# Nanobody variants against a phosphopantetheine attachment site

A serine at the tip of a helix, in the motif that typically carries a phosphopantetheine arm, is the landmark of this target, a phosphopantetheine attachment site from Actinomycetes. A series of nanobodies was ranked against the surface around it, each design being compared with the best so far, the baseline. All structures, and all judgments of whether binding rose, fell or held, were computed rather than measured.

Target: MSEPRTAHNTEEIKRITVQWAAEILEEPEMTAQDNFLDLGGHSILALRLCRYAAERFGVEYDIMTLFEQDLAAAAEDLATKIASARSNPSGKE

Starting nanobody: ELQLVESGGGLVQAGGSLTVSCAASGRTLSDKYLGWSRQAPGKERELVAGILGYGKIMYADTVKGRFTISRDNAKNTLYLQMNSLKPEDTAMYYCAAIEVIGPGDDTLYWGQGTQVTVSG

Predicted structure:
Amino acid sequence: MSEPRTAHNTEEIKRITVQWAAEILEEPEMTAQDNFLDLGGHSILALRLCRYAAERFGVEYDIMTLFEQDLAAAAEDLATKIASARSNPSGKE
Amino acid sequence: ELQLVESGGGLVQAGGSLTVSCAASGRTLSDKYLGWSRQAPGKERELVAGILGYGKIMYADTVKGRFTISRDNAKNTLYLQMNSLKPEDTAMYYCAAIEVIGPGDDTLYWGQGTQVTVSG
């Protein structure tokens, strides 16, 4: 098992989030201030974005945040989840 | 190829219950991101419920507490149990699955939809 990612950098998570959203929606001019749903991120495309996060970080976006707020907010929430997961919430350790 | 066929829609009175099903063939659903979406006349298709990675379940706020998504791996079928139905739940209900093909690659599959109409 590789070492956990050490990047708790919210700015890096924002850049990655914008990159993934732009790719999924084919919107190369997206910014962190854009909303996923407003730019065509309907329904199941949000699940695709969540899958990317699960594959990379082991956690998933909050889909309601993706629909209701901007990508920056969604990335900030994801960063919080990443930090919590890496703090090892299991009691077995 | 994965094929998805919805069934179980129909007409139901407000306050009633209905379960819609999505039977899959060609591939198993057990390793996929799954969801139910709905589209009412004149509106955008919206995600209603999903089964995410690690078996995590999500619901739209508008249906939380009334709808239950579930999967029966033995029958390769996804379900949406709908209780306390309201006229605003009237929509065509679609199931969807994301199948991972390889690194960074997937295919999105949709069923044909099943109509749910809530009167009253």

Numbering runs sequentially along each chain, without an antibody scheme. In the starting model, the nanobody covered a nonpolar patch of target I44, L47, I63 and F67, bordered by the serine, S43, and the charged R48, R51 and E60.

## L52N + V100D

In CDR2, L52 lay against target L47, E60 and I63, while V100 in CDR3 met target R51. After both replacements, the nanobody was predicted to hold on more loosely than the baseline. It could not be placed reliably. Polar groups probably suited these packing positions poorly, though neither replacement was tested alone.

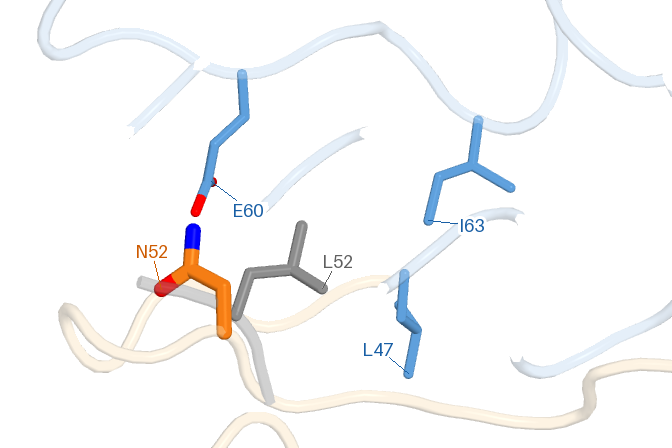
L52N laid onto the earlier pose, with the old side chain gray, the new one orange, and target L47, E60 and I63 blue. These views use one predicted model apiece and draw its polar contacts as dashes; a bond that most other predictions lack is treated as absent in the text.

## D106Y + L108Y

In CDR3, D106 formed salt bridges with target R48 and R51, and L108 rested on target I44. With tyrosine at both positions, the target was expected to be bound less well. No dependable model emerged, but removing the charge that paired with two arginines was a likely cost.

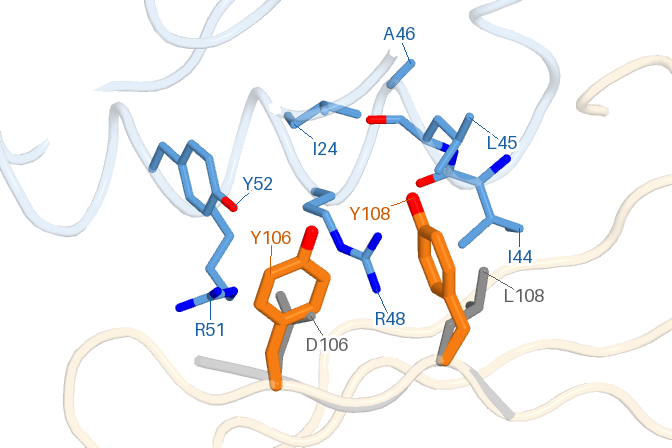
D106Y + L108Y laid onto the earlier pose, near target I44, L45, R48 and R51.

## G35R

G35 in CDR1 only grazed target I44 and L47. Against the baseline, arginine here was computed to be negative for binding. The binding geometry was uncertain; plausibly a long, charged side chain found no room beside those nonpolar residues.

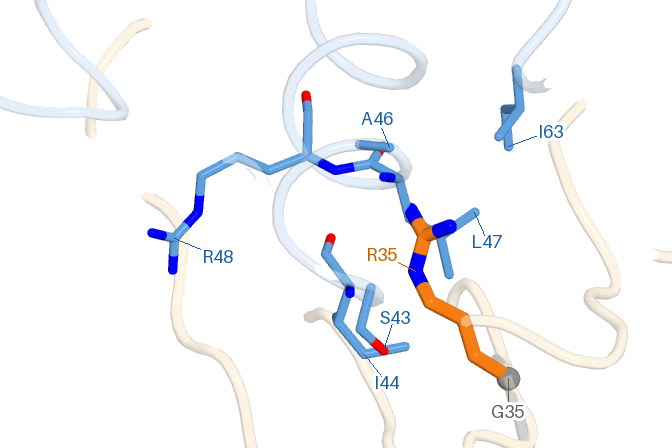
G35R laid onto the earlier pose, near target S43, I44, L47 and R48.

## D106E

This replacement kept the charge with which D106 engaged target R48 and R51, and added one methylene. The design was predicted to bind more weakly than the baseline. Its contacts could not be assigned, but the result suggested that the carboxylate's reach mattered as well as its charge.

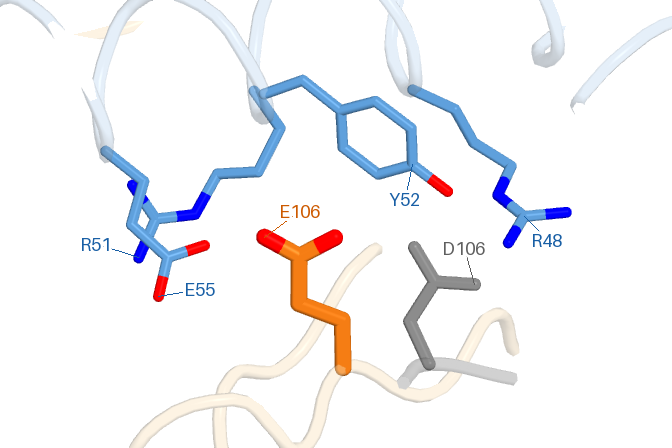
D106E with target R48, R51, Y52 and E55.

## Y33R

Y33 in CDR1 lay across target L47, C50, R51 and E60, hydrogen bonding to the last. With arginine, modelled affinity roughly matched the baseline, which was retained. R33 made a salt bridge to target E60 and still met L47 and R51, but lost C50, while nanobody L52 came away from target E60. The ion pair may have just offset the lost packing.

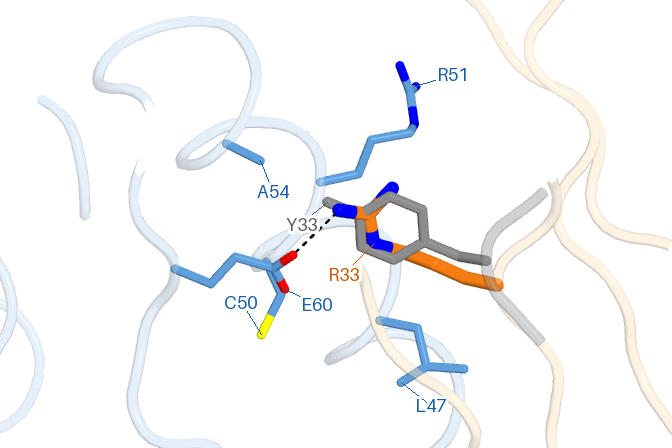
Y33R with target L47, C50, R51 and E60.

## Y54H + D105Q

Y54 in CDR2 had no steady partner, and D105 in CDR3 only brushed target R51. Replacing both left the predicted hold neither tighter nor looser, and the pair was not kept. H54 skimmed target G58, Q105 made a backbone hydrogen bond with target R51, and framework D61 reached target M64. These additions apparently counted for little overall.

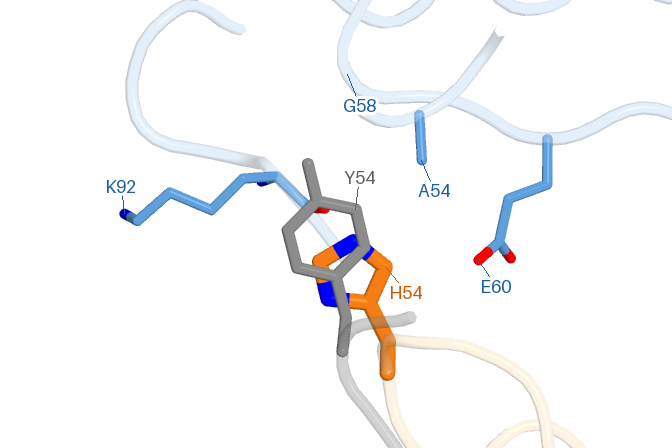
Y54H with target A54, G58, E60 and K92.

## L108I

L108, resting on target I44, was exchanged for its beta-branched isomer. After L108I, the nanobody was predicted to hold on more tightly, and this became the baseline. I108 met target R48 as well as I44, and nanobody L52 gained contact with target C50. Branching nearer the backbone probably fitted this helix face better.

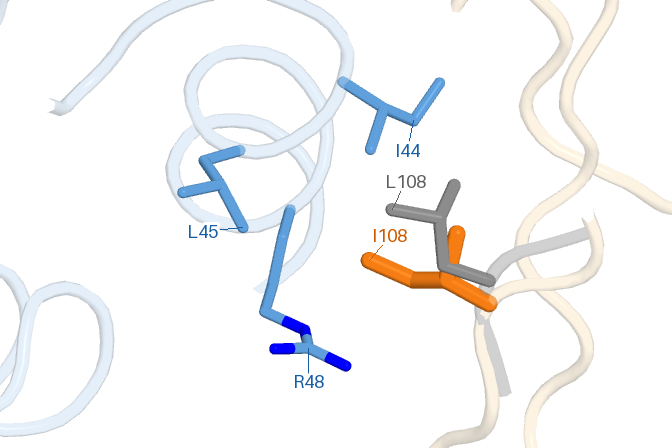
L108I with target I44, L45 and R48.

## K56R

K56 in CDR2 sat near the like charge of target K81. Following K56R, the target was expected to be bound about as well as by the baseline, so lysine stayed. R56 formed salt bridges with target E60 and E93. The latter is the chain's last residue and probably mobile, which may have limited the benefit.

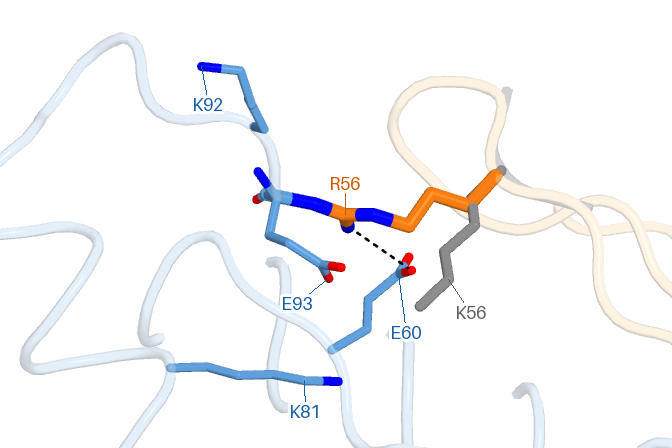
K56R with target E60, K81, K92 and E93.

## G35M + V100W

Bulk was added at G35, just within reach of target I44 and L47, and at V100, against target R51. The computed outcome was strongly negative for binding. No reliable arrangement was found; crowding at either position could have been responsible.

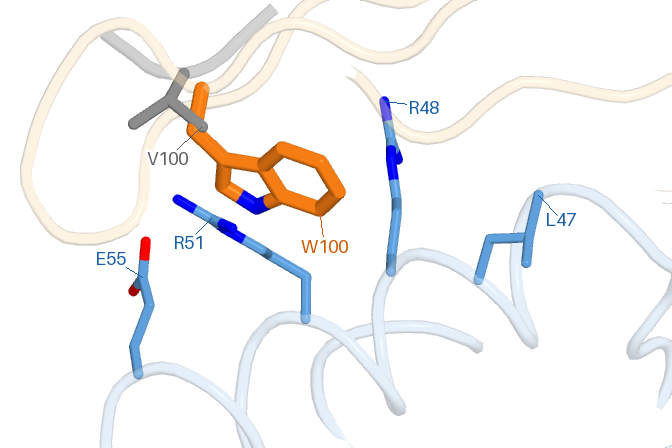
V100W with target L47, R48, R51 and E55.

## G102R + P103R

In CDR3, G102 had no lasting contact and P103 lightly touched target E55. The double arginine design was predicted to bind more weakly than the baseline. R102 only grazed target E55, R103 made a backbone hydrogen bond with it, and nanobody Y33 lost target L47. No new salt bridge appeared, and the glycine and proline may have been shaping the loop.

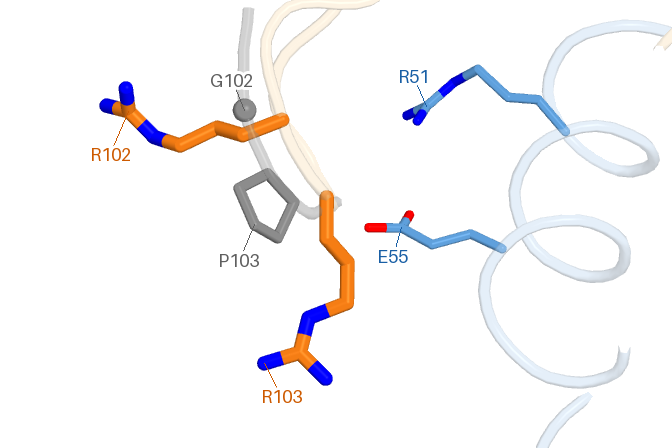
G102R + P103R with target R51 and E55.

## Y33M + M58D

Y33 spanned target L47, C50, R51 and E60, and M58 in CDR2 covered target I63. With both replaced, modelled affinity fell far below the baseline. The complex was poorly defined. Methionine lacks the hydroxyl that could bond to target E60, and aspartate would bring charge to a nonpolar contact, so either could have hurt.

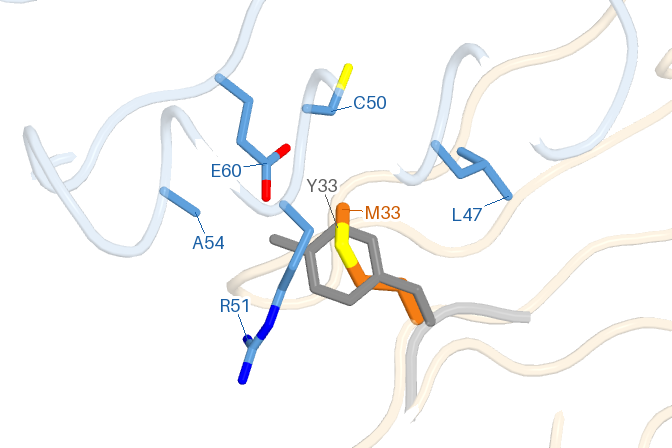
Y33M with target L47, C50, R51 and E60.

## D106W

Tryptophan took the place of the aspartate bridging target R48 and R51. The predicted hold was far looser. There was no trustworthy model to inspect, but any stacking of indole on arginine seemingly could not repay the lost salt bridges.

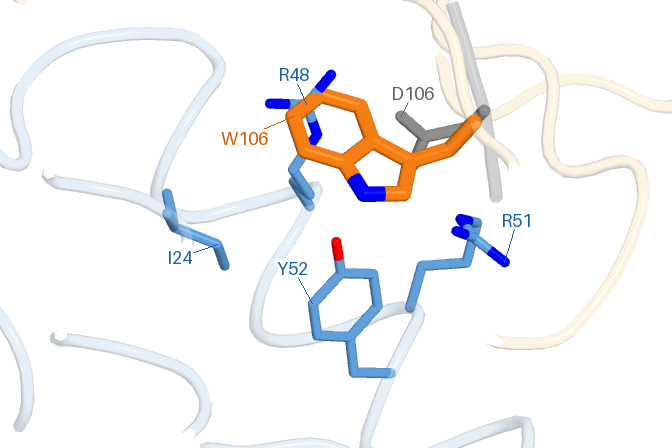
D106W laid onto the earlier pose, near target I24, R48, R51 and Y52.

## D106Q

The same partner of target R48 and R51 was next changed to a neutral amide. After D106Q, the nanobody was predicted to hold on far more loosely than the baseline. Its placement was unresolved. Since glutamine is much smaller than tryptophan, bulk alone seemed an unlikely explanation for the losses here.

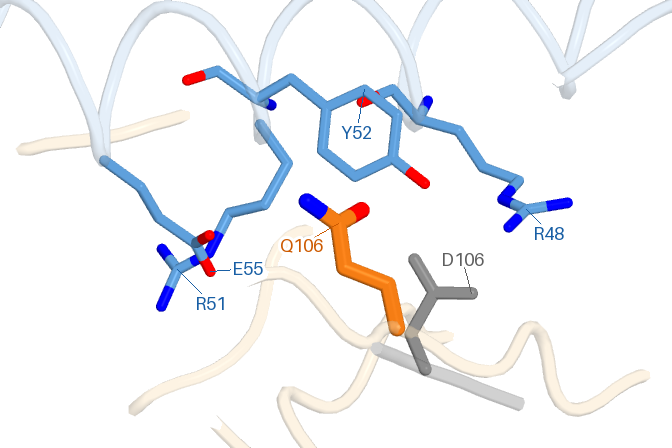
D106Q with target R48, R51, Y52 and E55.

## G35V + G53D

G35 bordered target I44 and L47, and G53 in CDR2 made a backbone hydrogen bond to target E60. Following these replacements, the target was expected to be bound far worse. The new contacts were uncertain. Valine may have crowded the interface, aspartate may have repelled target E60, or both.

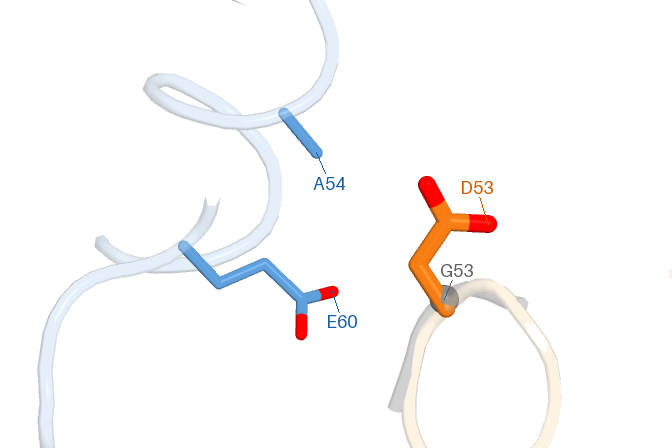
G53D laid onto the earlier pose, near target A54 and E60.

## I98Q

I98 in CDR3 nestled among target I44, L47 and R48. Glutamine here was computed to be strongly negative for binding. No convincing complex resulted; presumably an amide was costly to bury against so much hydrocarbon.

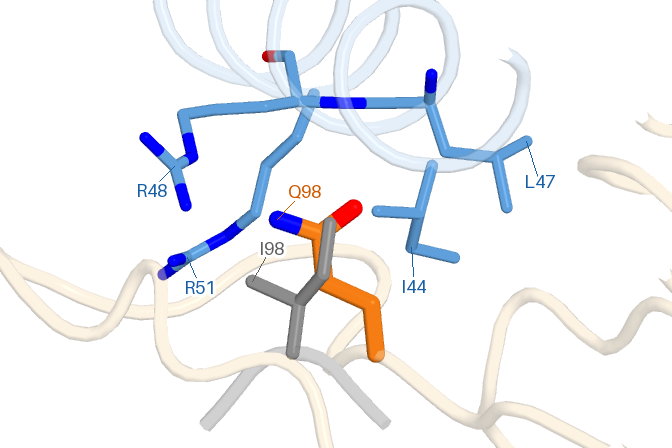
I98Q with target I44, L47, R48 and R51.

## I98A

Alanine kept position 98 nonpolar but shortened the side chain facing target I44, L47 and R48. This design was predicted to bind far more weakly than the baseline. It too could not be placed securely. Together, the two replacements suggested a need for both volume and nonpolar character.

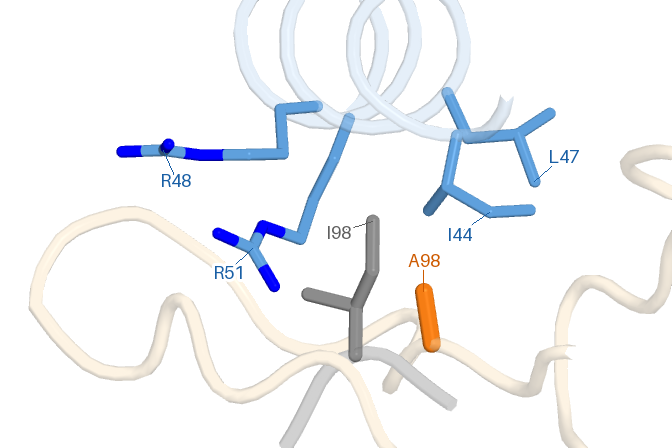
I98A with target I44, L47, R48 and R51.

## Y54W + M58F

In the current baseline, Y54 skimmed target A54 and G58, and M58 lay on target I63. With tryptophan and phenylalanine, modelled affinity increased greatly, and both joined L108I in the baseline. W54 settled against target A54, G58 and E60, F58 covered target I63 and M64, and nanobody K56 gained a salt bridge to target E60. The broad rings probably buried more surface, though the gain could not be divided between them.

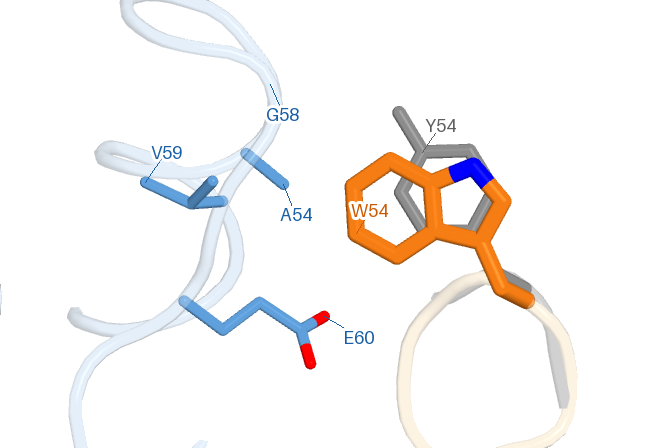
Y54W with target A54, G58, V59 and E60.

## G104L

G104 in CDR3 made a backbone hydrogen bond to target E55. With leucine there, the predicted hold was tighter, and the replacement was carried forward. L104 reached target W20 and Y52, making a backbone hydrogen bond with the latter, while nanobody G102 and P103 gained backbone hydrogen bonds to target R51. Leucine likely anchored the loop on this aromatic patch.

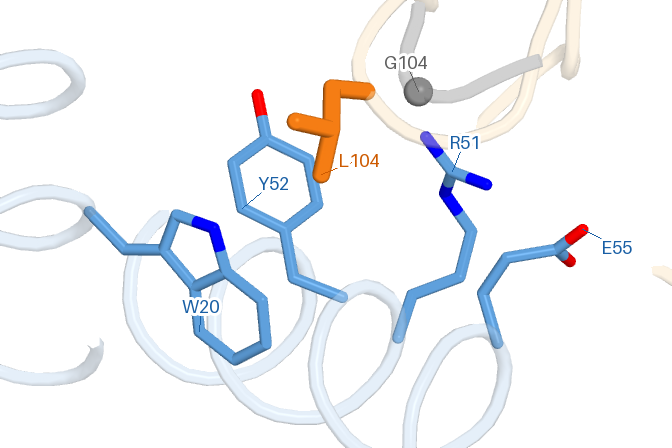
G104L with target W20, R51, Y52 and E55.

## L52N + G53H

Nanobody L52 now contacted target L47, C50, E60 and I63, and the G53 backbone bonded to target E60. After both replacements, the nanobody was predicted to hold on far more loosely, so the baseline stood. N52 kept only target E60, with a hydrogen bond, and H53 found no steady partner. Nanobody Y33 lost target L47 and C50, and W54 lost target G58. Both designs containing L52N fared poorly, hinting that the leucine mattered, but neither isolated it.

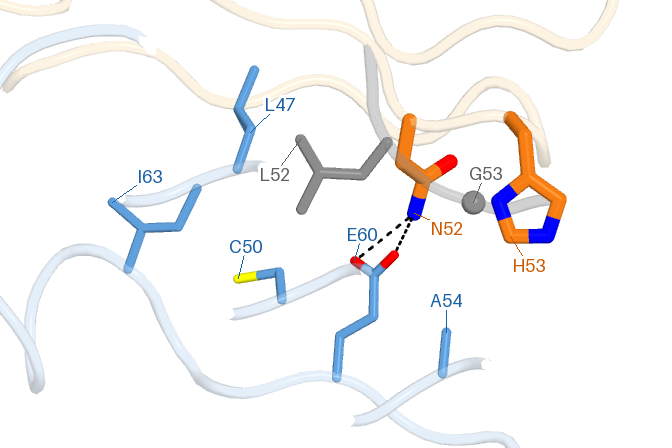
L52N + G53H with target L47, C50, E60 and I63.

## Y54W + M58F + G104L + L108I

The best design carried these four replacements and ranked far above the start in predicted binding, with a confidently modelled interface.

Final nanobody: ELQLVESGGGLVQAGGSLTVSCAASGRTLSDKYLGWSRQAPGKERELVAGILGWGKIFYADTVKGRFTISRDNAKNTLYLQMNSLKPEDTAMYYCAAIEVIGPLDDTIYWGQGTQVTVSG

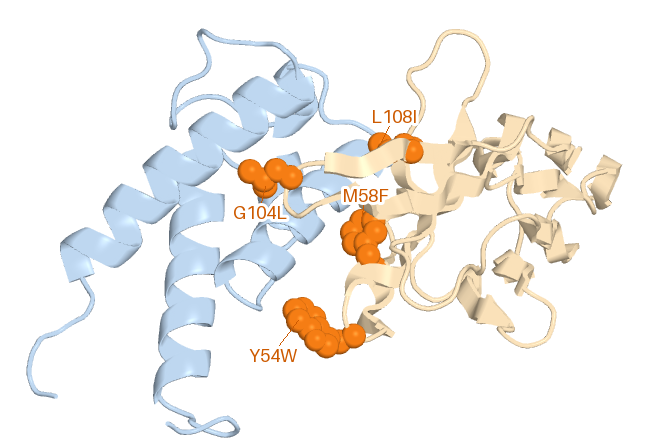
The final complex, with the target pale blue, the nanobody pale orange, and the side chains of Y54W + M58F + G104L + L108I as orange spheres.

The predictions favored a closely fitted nonpolar center. Nanobody I98 and I108, with A96 and W110, covered target I44 and its neighbors, while nanobody Y33, L47 and L52 gathered around target L47. Beside this, target R48 and R51 preferred aspartate at position 106 over every alternative tried, even glutamate. Target E60 took hydrogen bonds from nanobody Y33 and the G53 backbone, although arginine was tolerated at 33.

At the rim, the predictions favored added nonpolar surface: the aromatic pair at nanobody positions 54 and 58, and leucine at 104. Extra salt bridges or hydrogen bonds alone brought no clear gain. They argued against shrinking I98, making it polar, or enlarging G35. Less certainly, since these came in pairs, they also disfavored polar residues at 52 and 58 and the replacements tried at G53, V100, G102 and P103.